A binder for this site on AF_0552, a putative sulfur carrier protein from Archaeoglobus, had to deal with mixed chemistry: acidic and basic side chains lay close together, beside exposed aliphatic and aromatic ones. Covering such a surface means burying nonpolar groups while compensating the charges for the water they lose.

The target sequence: MAIKVRLPASINQGDLEIDAEKLTVNQLIALLSQITGKDLEKILKRDGELSPFISIFVNGRNVRYAEGLETEVRSGDEVSIVPTVAGG

The starting antibody Fv: VH: EVQLVQSGAEVKKPGESLKISCKGSGYTFTNSLIGWVRQMPGKGLEWMGYIYVRSSRTRYSEKFKVQVTISADKSISTAYLQWSSLKASDTAMYYCARADLGDPNGGPYDVWGQGTLVTVSS VL: DIVMTQTPLSLSVTPGQPASISCRSSQSLVSELGITALHWYLQKPGQSPQLLIYEVSNRFSGVPDRFSGSGSGTDFTLKISRVEAEDVGVYYCMQQSPTPDTFGQGTKVEIK

The two are predicted to dock like this:
């Protein structure tokens, strides 16, 4: 099983699958930076925090109501990274 | 109802310290980005800085960086703006405002406190 | 720092007529994700600022549809299709990305 990651099209066309048993959201961001070739620390973060304009969901739950960047992600989970202007 | 309630008006002398407060209710306060905005008499709005309540990480406007300290106490859902030594030029209205980081449409300052008038005169 | 320039600084409008306020940034506000954190606030006399429009064109909850925002890059506009007496106050544009956050100087709207 894999971690399925949905990203904004400006970062990556299509979803990614990550072959890992367990990661924090913060570790996932670092790995996604390597995979996409984009500096996601800069793009998704502000002041060392998750940007005010970004929401991250793990299995539909906003990580801000869990452990934030330290939220655990496991094989089989779905992660969505969504900018705030996703066209409400 | 989501609210930010600020501490009352202050009359101070130059050289005195001051700490004003901004208490949030009706939402998960630890998901706040709390900004502070100055409005000098008859003037526009100036962003002073903000705090991520959960981590206490701050960013300051360069103009205010050494002038004030922004802090928060998440156990009582309160953010603070603090001067160690007031000047007459600090006379202004001070607003706190929040961005709800837990809202996918959050990010903008969508709820504002009522303001705290600070008067500094000899 | 990004300078936000509003024009006009003052506007006197006959009730029921349209109003238009321009806001120009000193550099592009479009982020690498395509986000434009440009917002409009109204400060009515004696009140705190209130959010009207966020991220260029999105009306905040409870804001009447006579308010609309548009623009891109460096040039942004707030329009009021038919000004009412309750619309009196000072309008500010504001940007939140890139840092630091900055406000325009404000546009005072009055009824004549």
């Amino acid at each position: 099983m894999a971690i399925k990651v949905r990203l904004p099209a400006s970062i990556n066309q299509g979803d990614l699958e990550i072959d890992a048993e367990k990661l924090t959201v913060n570790q996932l961001i670092a790995l996604l930076s390597q995979i996409t070739g984009k500096d996601l620390e800069k793009i998704l973060k502000r002041d060392g925090e998750l940007s005010p304009f970004i929401s991250i969901f793990v299995n539909g739950r906003n990580v801000r109501y869990a452990e934030g960047l330290e939220t655990e992600v496991r094989s089989g989970d779905e992660v969505s990274i969504v900018p705030t202007v996703a066209g409400g | 109802e989501v609210q930010l309630v600020q501490s009352g008006a202050e009359v101070k002398k130059p050289g005195e310290s001051l700490k004003i407060s901004c208490k949030g209710s009706g939402y998960t306060f630890t998901n706040s980005l709390i900004g502070w905005v100055r409005q000098m008499p008859g003037k526009g709005l100036e962003w002073m800085g903000y705090i991520y309540v959960r981590s206490s990480r701050t960013r300051y406007s360069e103009k205010f960086k050494v002038q004030v300290t922004i802090s928060a106490d998440k156990s009582i859902s309160t953010a603070y703006l603090q001067w160690s030594s007031l000047k007459a030029s600090d006379t202004a209205m001070y607003y706190c405002a929040r961005a709800d980081l837990g809202d996918p449409n959050g990010g903008p300052y969508d709820v504002w406190g009522q303001g705290t008038l600070v008067t500094v005169s000899s | 720092d990004i300078v936000m320039t509003q024009t006009p600084l003052s506007l006197s409008v006959t009730p029921g007529q349209p109003a238009s306020i321009s806001c120009r940034s000193s550099q592009s506000l479009v982020s690498e994700l395509g986000i434009t954190a440009l917002h409009w606030y109204l400060q009515k006399p004696g009140q705190s600022p209130q959010l009207l429009i966020y991220e260029v064109s999105n009306r905040f909850s409870g804001v009447p549809d006579r308010f609309s925002g548009s623009g891109s890059g460096t040039d942004f506009t707030l329009k009021i299709s038919r000004v009412e007496a309750e619309d009196v106050g000072v309008y500010y544009c504001m940007q939140q990305s890139p840092t630091p956050d900055t406000f325009g100087q404000g546009t005072k709207v009055e009824i004549k």

Every structure and binding effect below came from computation, and none was measured. H: and L: mark the binder's heavy and light chains, and unprefixed residues belong to the target. Numbering runs sequentially along each chain, without an antibody scheme. Each mutant was built on the best design so far, the template, and compared with it.

The first replacement was G to Y at position H:102, in CDR-H3, where the glycine backbone hydrogen-bonded to N62. Were it adopted, the prediction ran, the target would be held far more weakly. No reliable binding geometry emerged. The loop may have needed glycine's flexibility, or lacked room for a ring.

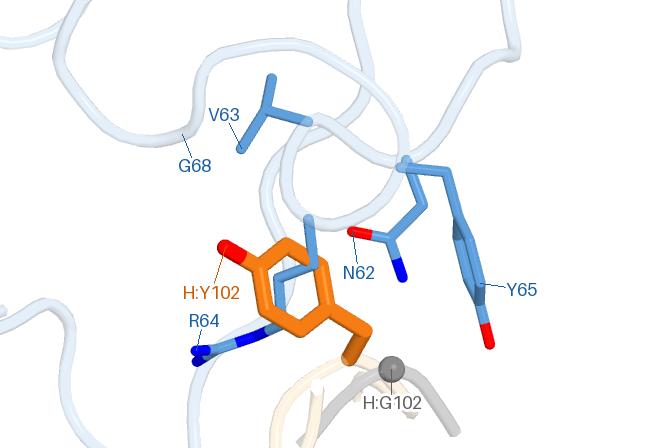
G to Y at H:102, overlaid on the template's pose near N62, R64 and Y65, with the old residue gray, the new one orange and target residues blue. These views use one predicted model apiece and draw its polar contacts as dashes; only those that persist from model to model count as bonds in the text.

Next came T to R at position H:28, a CDR-H1 threonine that only grazed Y65. The computed effect on binding was strongly negative. The complex could not be modelled with confidence, and so marginal an original contact did not explain the loss.

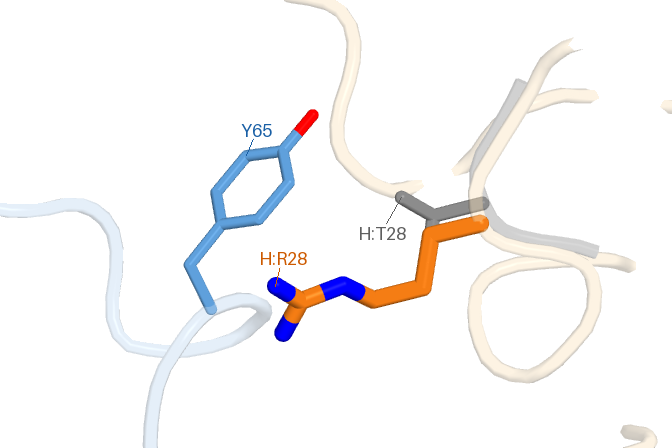
T to R at H:28, with Y65.

In the same loop, N to W at position H:31 replaced an asparagine that rested against R64 and hydrogen-bonded to its backbone. The predicted consequence was that binding worsened sharply. There was no dependable structure to inspect, but the indole was plausibly too large for this spot.

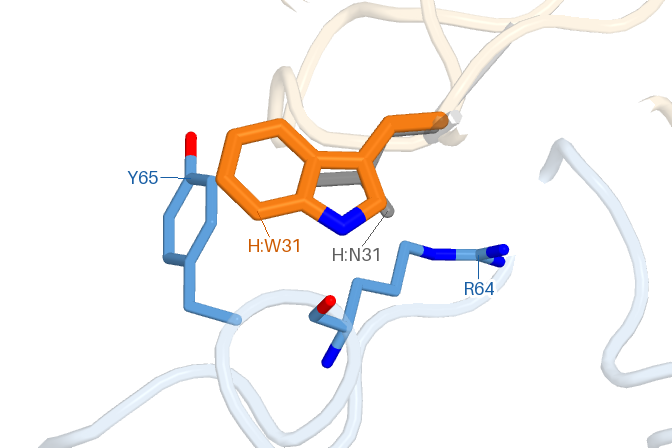
N to W at H:31, with R64 and Y65.

R to F at position H:57 changed a CDR-H2 arginine that lay against D47 and hydrogen-bonded to its backbone. By the calculation, this probably impaired binding severely. The binder's placement became uncertain. Phenylalanine has neither a side-chain donor nor a positive charge, which likely made it a poor partner for this acidic loop.

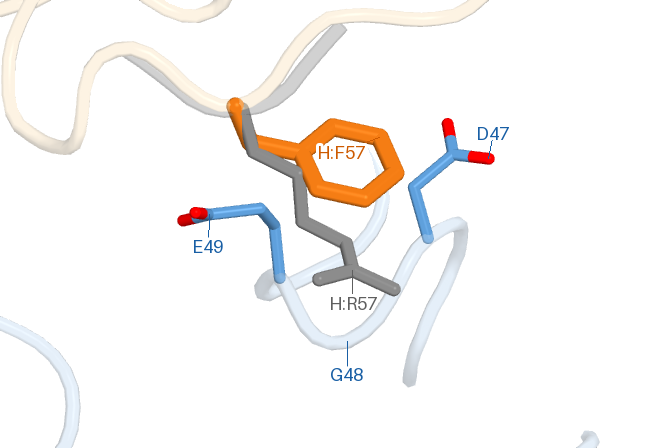
R to F at H:57, overlaid on the template's pose, with D47, G48 and E49.

Y to N at position H:50, also in CDR-H2, replaced a tyrosine that touched both R46 and D47 and hydrogen-bonded to each. In terms of predicted binding, this made the mutant far inferior to the template. Its contacts could not be assigned reliably, but asparagine, though polar, was presumably too short to reach the same partners.

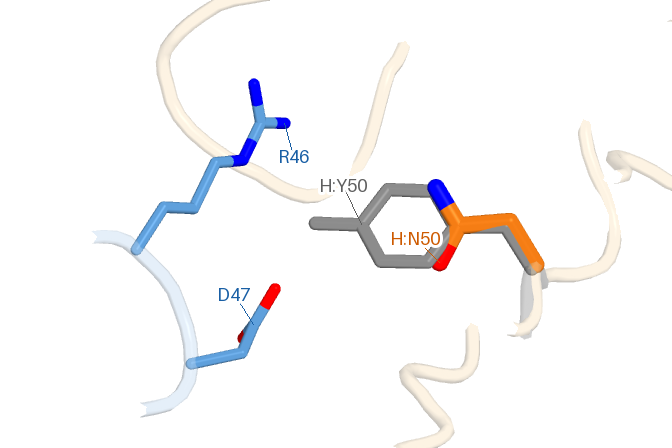
Y to N at H:50, overlaid on the template's pose, with R46 and D47.

Y to F at position H:50 kept the ring that met R46 and D47 and removed only the hydroxyl. In the modelled complex, this mutant bound far less favorably than the template. Again no trustworthy arrangement was found, though the result suggested that the hydroxyl's hydrogen bonds mattered and a ring alone was insufficient.

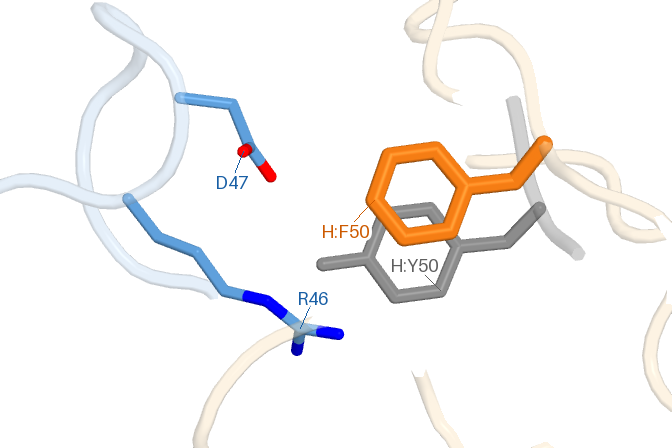
Y to F at H:50, with R46 and D47.

D to I at position H:103 altered a CDR-H3 aspartate with no persistent target contact. With this replacement, the target was expected to be held much more weakly. The binding mode was unresolved, and the contacts offered no explanation. The aspartate may have supported the loop's shape.

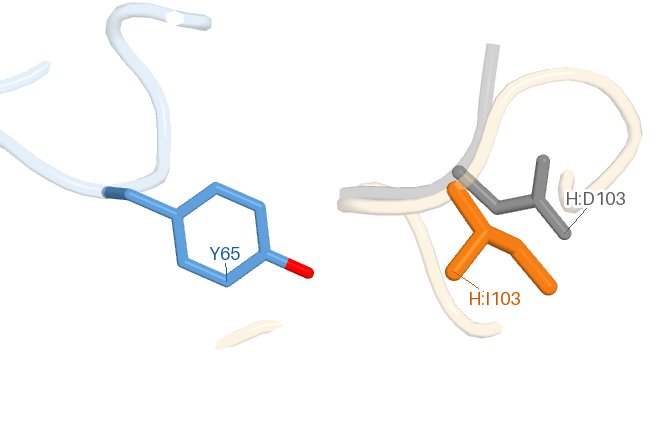
D to I at H:103, with Y65.

With the starting design still the template, N to V at position H:31 exchanged the amide that bonded to the R64 backbone for a small branched side chain. The predicted effect on binding was positive, and this mutant became the template. Valine nestled against both R64 and Y65, while H:R57 gained contact with E49. A compact nonpolar group apparently fitted this helical surface where tryptophan's bulk had not.

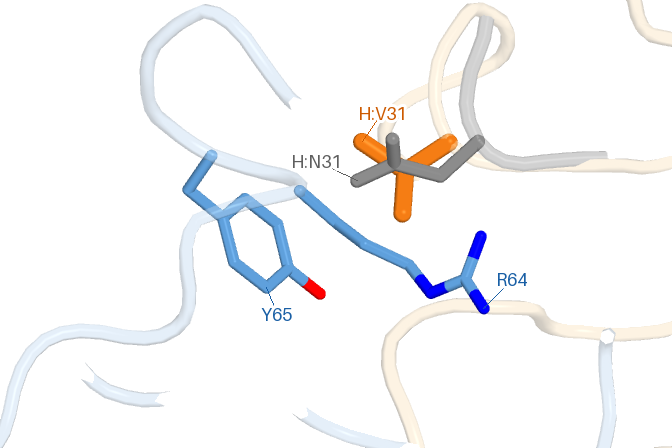
N to V at H:31, with R64 and Y65.

S to L at position L:57 concerned a CDR-L2 serine that made no lasting contact with the target. As computed, binding held about level, and the template stayed. Leucine merely brushed A86, probably burying too little surface to matter.

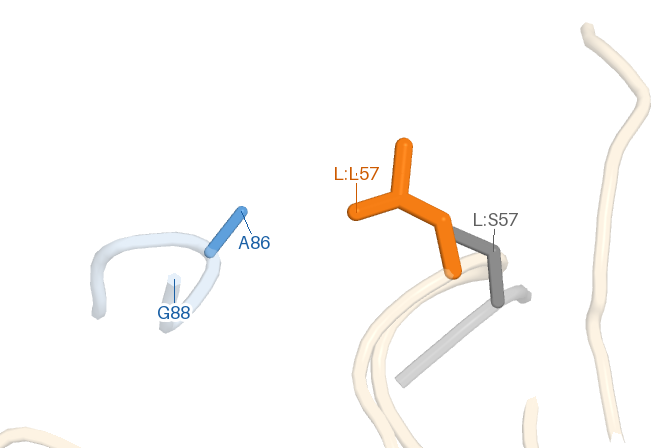
S to L at L:57, with A86 and G88.

R to D at position H:57 reversed the charge of an arginine that now lay against D47 and E49, bonding to the former's backbone and forming a salt bridge with the latter. This probably impaired binding greatly, according to the model. No convincing complex resulted, but repulsion between the new carboxylate and those two acids was a likely cause.

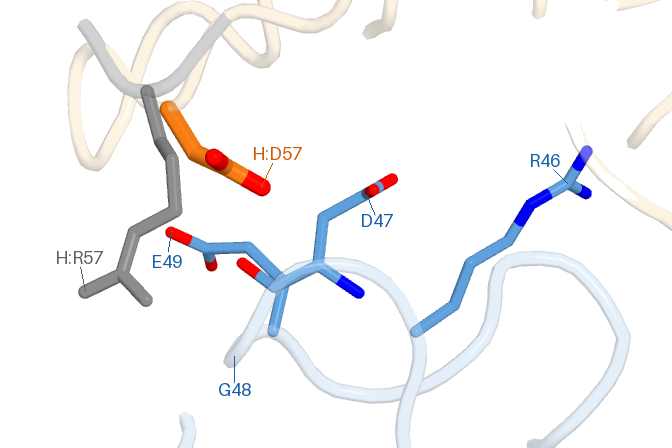
R to D at H:57, overlaid on the template's pose, with R46, D47, G48 and E49.

Y to W at position H:52 enlarged a CDR-H2 residue that contacted D47 and E49 and hydrogen-bonded to D47 and the R46 backbone. For binding the target, the mutant was predicted to be superior to the template, and it took over that role. Tryptophan gave up the bond to R46, kept one to D47, and spread across R46, D47, E49 and P52. H:L33 also came against P52. The broader packing seemingly outweighed the lost bond, with the indole still supplying a donor.

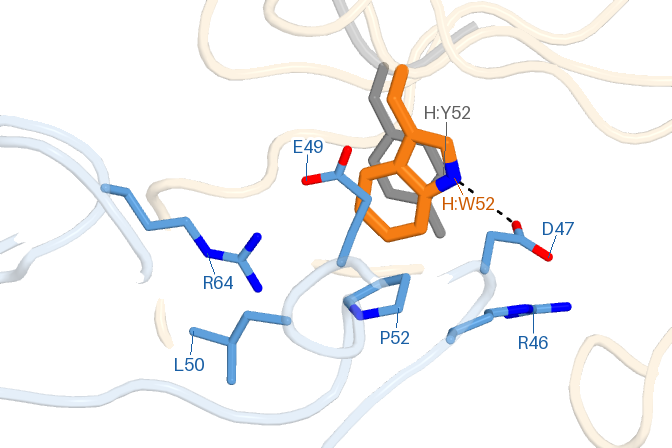
Y to W at H:52, with R46, D47, E49 and P52.

P to Q at position H:108 replaced a CDR-H3 proline that had no regular contact with the target. In simulations of the complex, the mutant was predicted to bind more favorably than the template, and it was carried forward. Glutamine only skimmed F53. Elsewhere, the L:S97 backbone gained a hydrogen bond to R46, while L:T99 eased away from that residue. The benefit may therefore have been indirect, with the removal of proline letting neighboring loops settle differently.

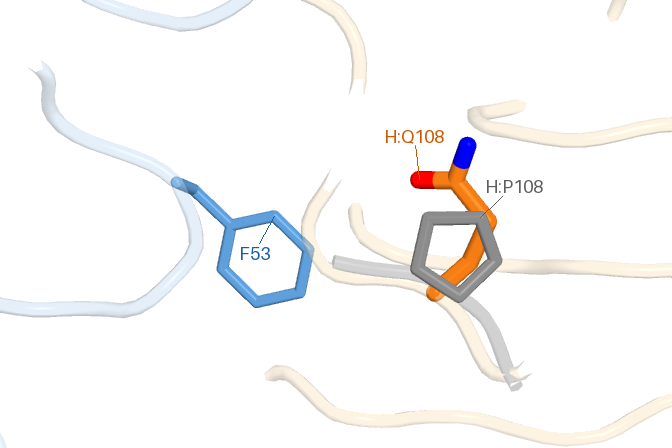
P to Q at H:108, with F53.

T to N at position L:99, in CDR-L3, changed a threonine by then in only faint contact with R46 and D47. Had it been adopted, the target would have been held about equally tightly, by prediction, so the template was kept. Asparagine leaned on R46 and hydrogen-bonded to it, but that bond perhaps only repaid the cost of displacing water.

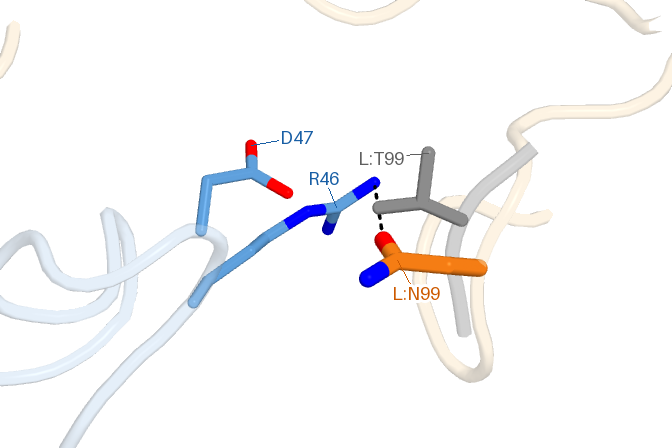
T to N at L:99, with R46 and D47.

Y to R at position H:50 put a positive charge where the template's tyrosine touched and hydrogen-bonded to D47. The modelled effect on binding was negative. Arginine formed a salt bridge with D47, but the one between L:D101 and R46 disappeared. A new cation so near R46 may have disturbed a network that the neutral tyrosine suited.

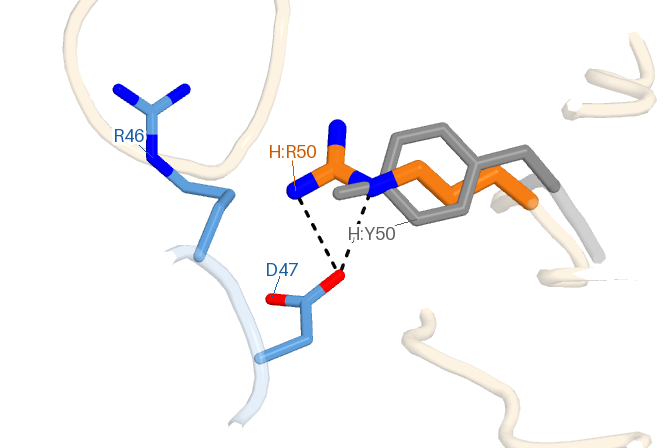
Y to R at H:50, with R46 and D47.

L to S at position H:101 shortened a CDR-H3 leucine that sat against P52 and R64, its backbone hydrogen-bonded to R64. Here the computed consequence was much worse binding. Serine kept the same partners and the backbone bond, although H:R57 no longer rested on D47. Touching the same residues need not mean burying the same area, and serine likely covered much less nonpolar surface.

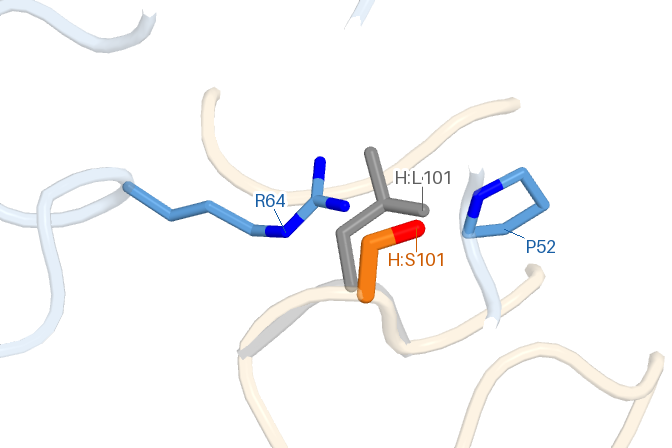
L to S at H:101, with P52 and R64.

R to K at position H:57 exchanged one cation for another at the contact with D47 and E49. The calculation indicated that this probably made little difference to binding, and arginine stayed. Lysine packed less against E49 but preserved the salt bridge to it, along with the D47 contact and backbone bond. Taken with the phenylalanine and aspartate mutants, this pointed to a need for a long, positively charged donor.

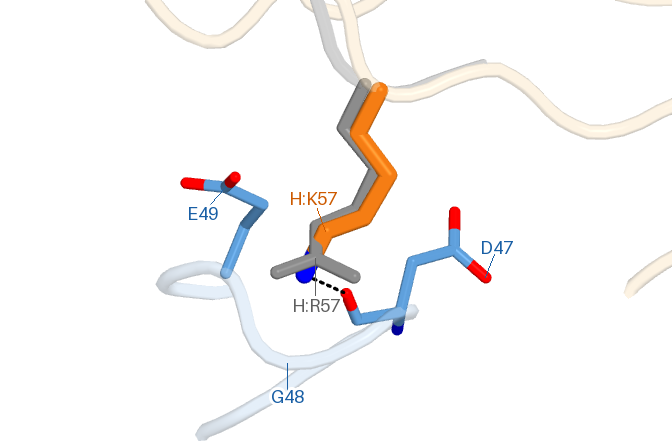
R to K at H:57, with D47, G48 and E49.

L to Y at position L:33 replaced a CDR-L1 leucine lodged among P8, I11, I43 and I54. In expected binding, the mutant was far inferior to the template. Tyrosine retained the first three contacts but traded I54 for P83. L:I35 lost its packing against F53, and the hydrogen bonds from L:E55 to T84 and from the L:S97 backbone to R46 vanished. The larger, more polar ring presumably fitted this hydrophobic patch poorly and shifted the light chain.

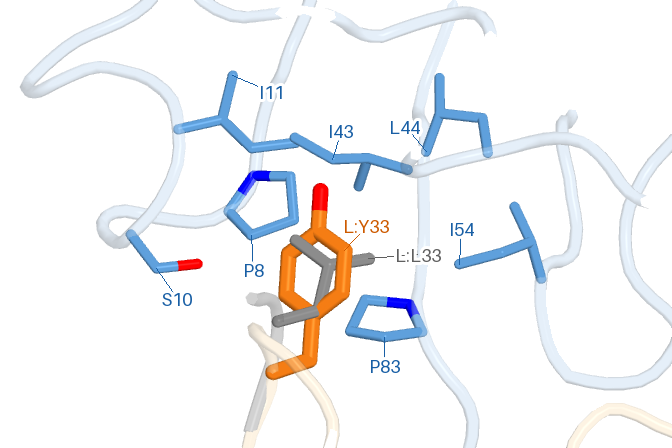
L to Y at L:33, with P8, I11, I43, I54 and P83.

The best design overall combined N to V at position H:31, Y to W at position H:52 and P to Q at position H:108. It was predicted to bind far better than the start, with a confidently modelled interface.

Its sequence: VH: EVQLVQSGAEVKKPGESLKISCKGSGYTFTVSLIGWVRQMPGKGLEWMGYIWVRSSRTRYSEKFKVQVTISADKSISTAYLQWSSLKASDTAMYYCARADLGDPNGGQYDVWGQGTLVTVSS VL: DIVMTQTPLSLSVTPGQPASISCRSSQSLVSELGITALHWYLQKPGQSPQLLIYEVSNRFSGVPDRFSGSGSGTDFTLKISRVEAEDVGVYYCMQQSPTPDTFGQGTKVEIK

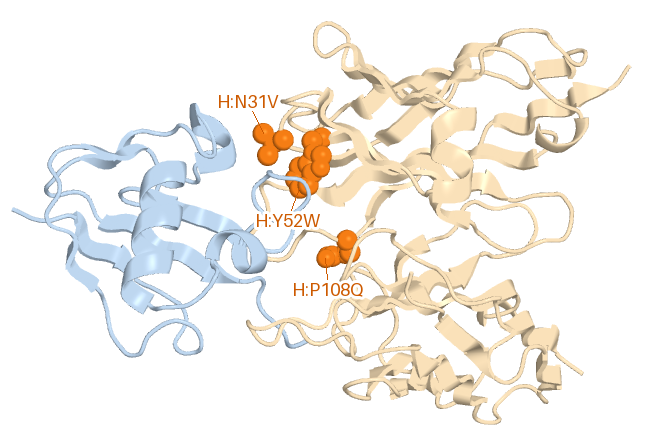
The whole final complex, with the target pale blue, the binder pale orange and the side chains that differ from the start as orange spheres.

At the charged loop bearing R46, D47 and E49, the predictions favored aromatics able to donate a hydrogen bond, namely tyrosine at H:50 and tryptophan at H:52, together with arginine or lysine at H:57. Salt bridges from H:R59 to D47 and from L:D101 to R46 completed that network, though neither position was varied. Around it they favored aliphatic side chains of fitting size: valine at H:31 against R64 and Y65, leucine at H:101 against P52 and R64, and leucine at L:33 in the isoleucine-rich patch. They also preferred glycine at H:102 and, despite little direct contact, threonine at H:28, aspartate at H:103 and glutamine at H:108. The choices they argued against were bulky rings at H:31, H:102 or L:33, a small polar residue at H:101, loss of the positive charge at H:57, and giving up the H:50 tyrosine, even for a new salt bridge.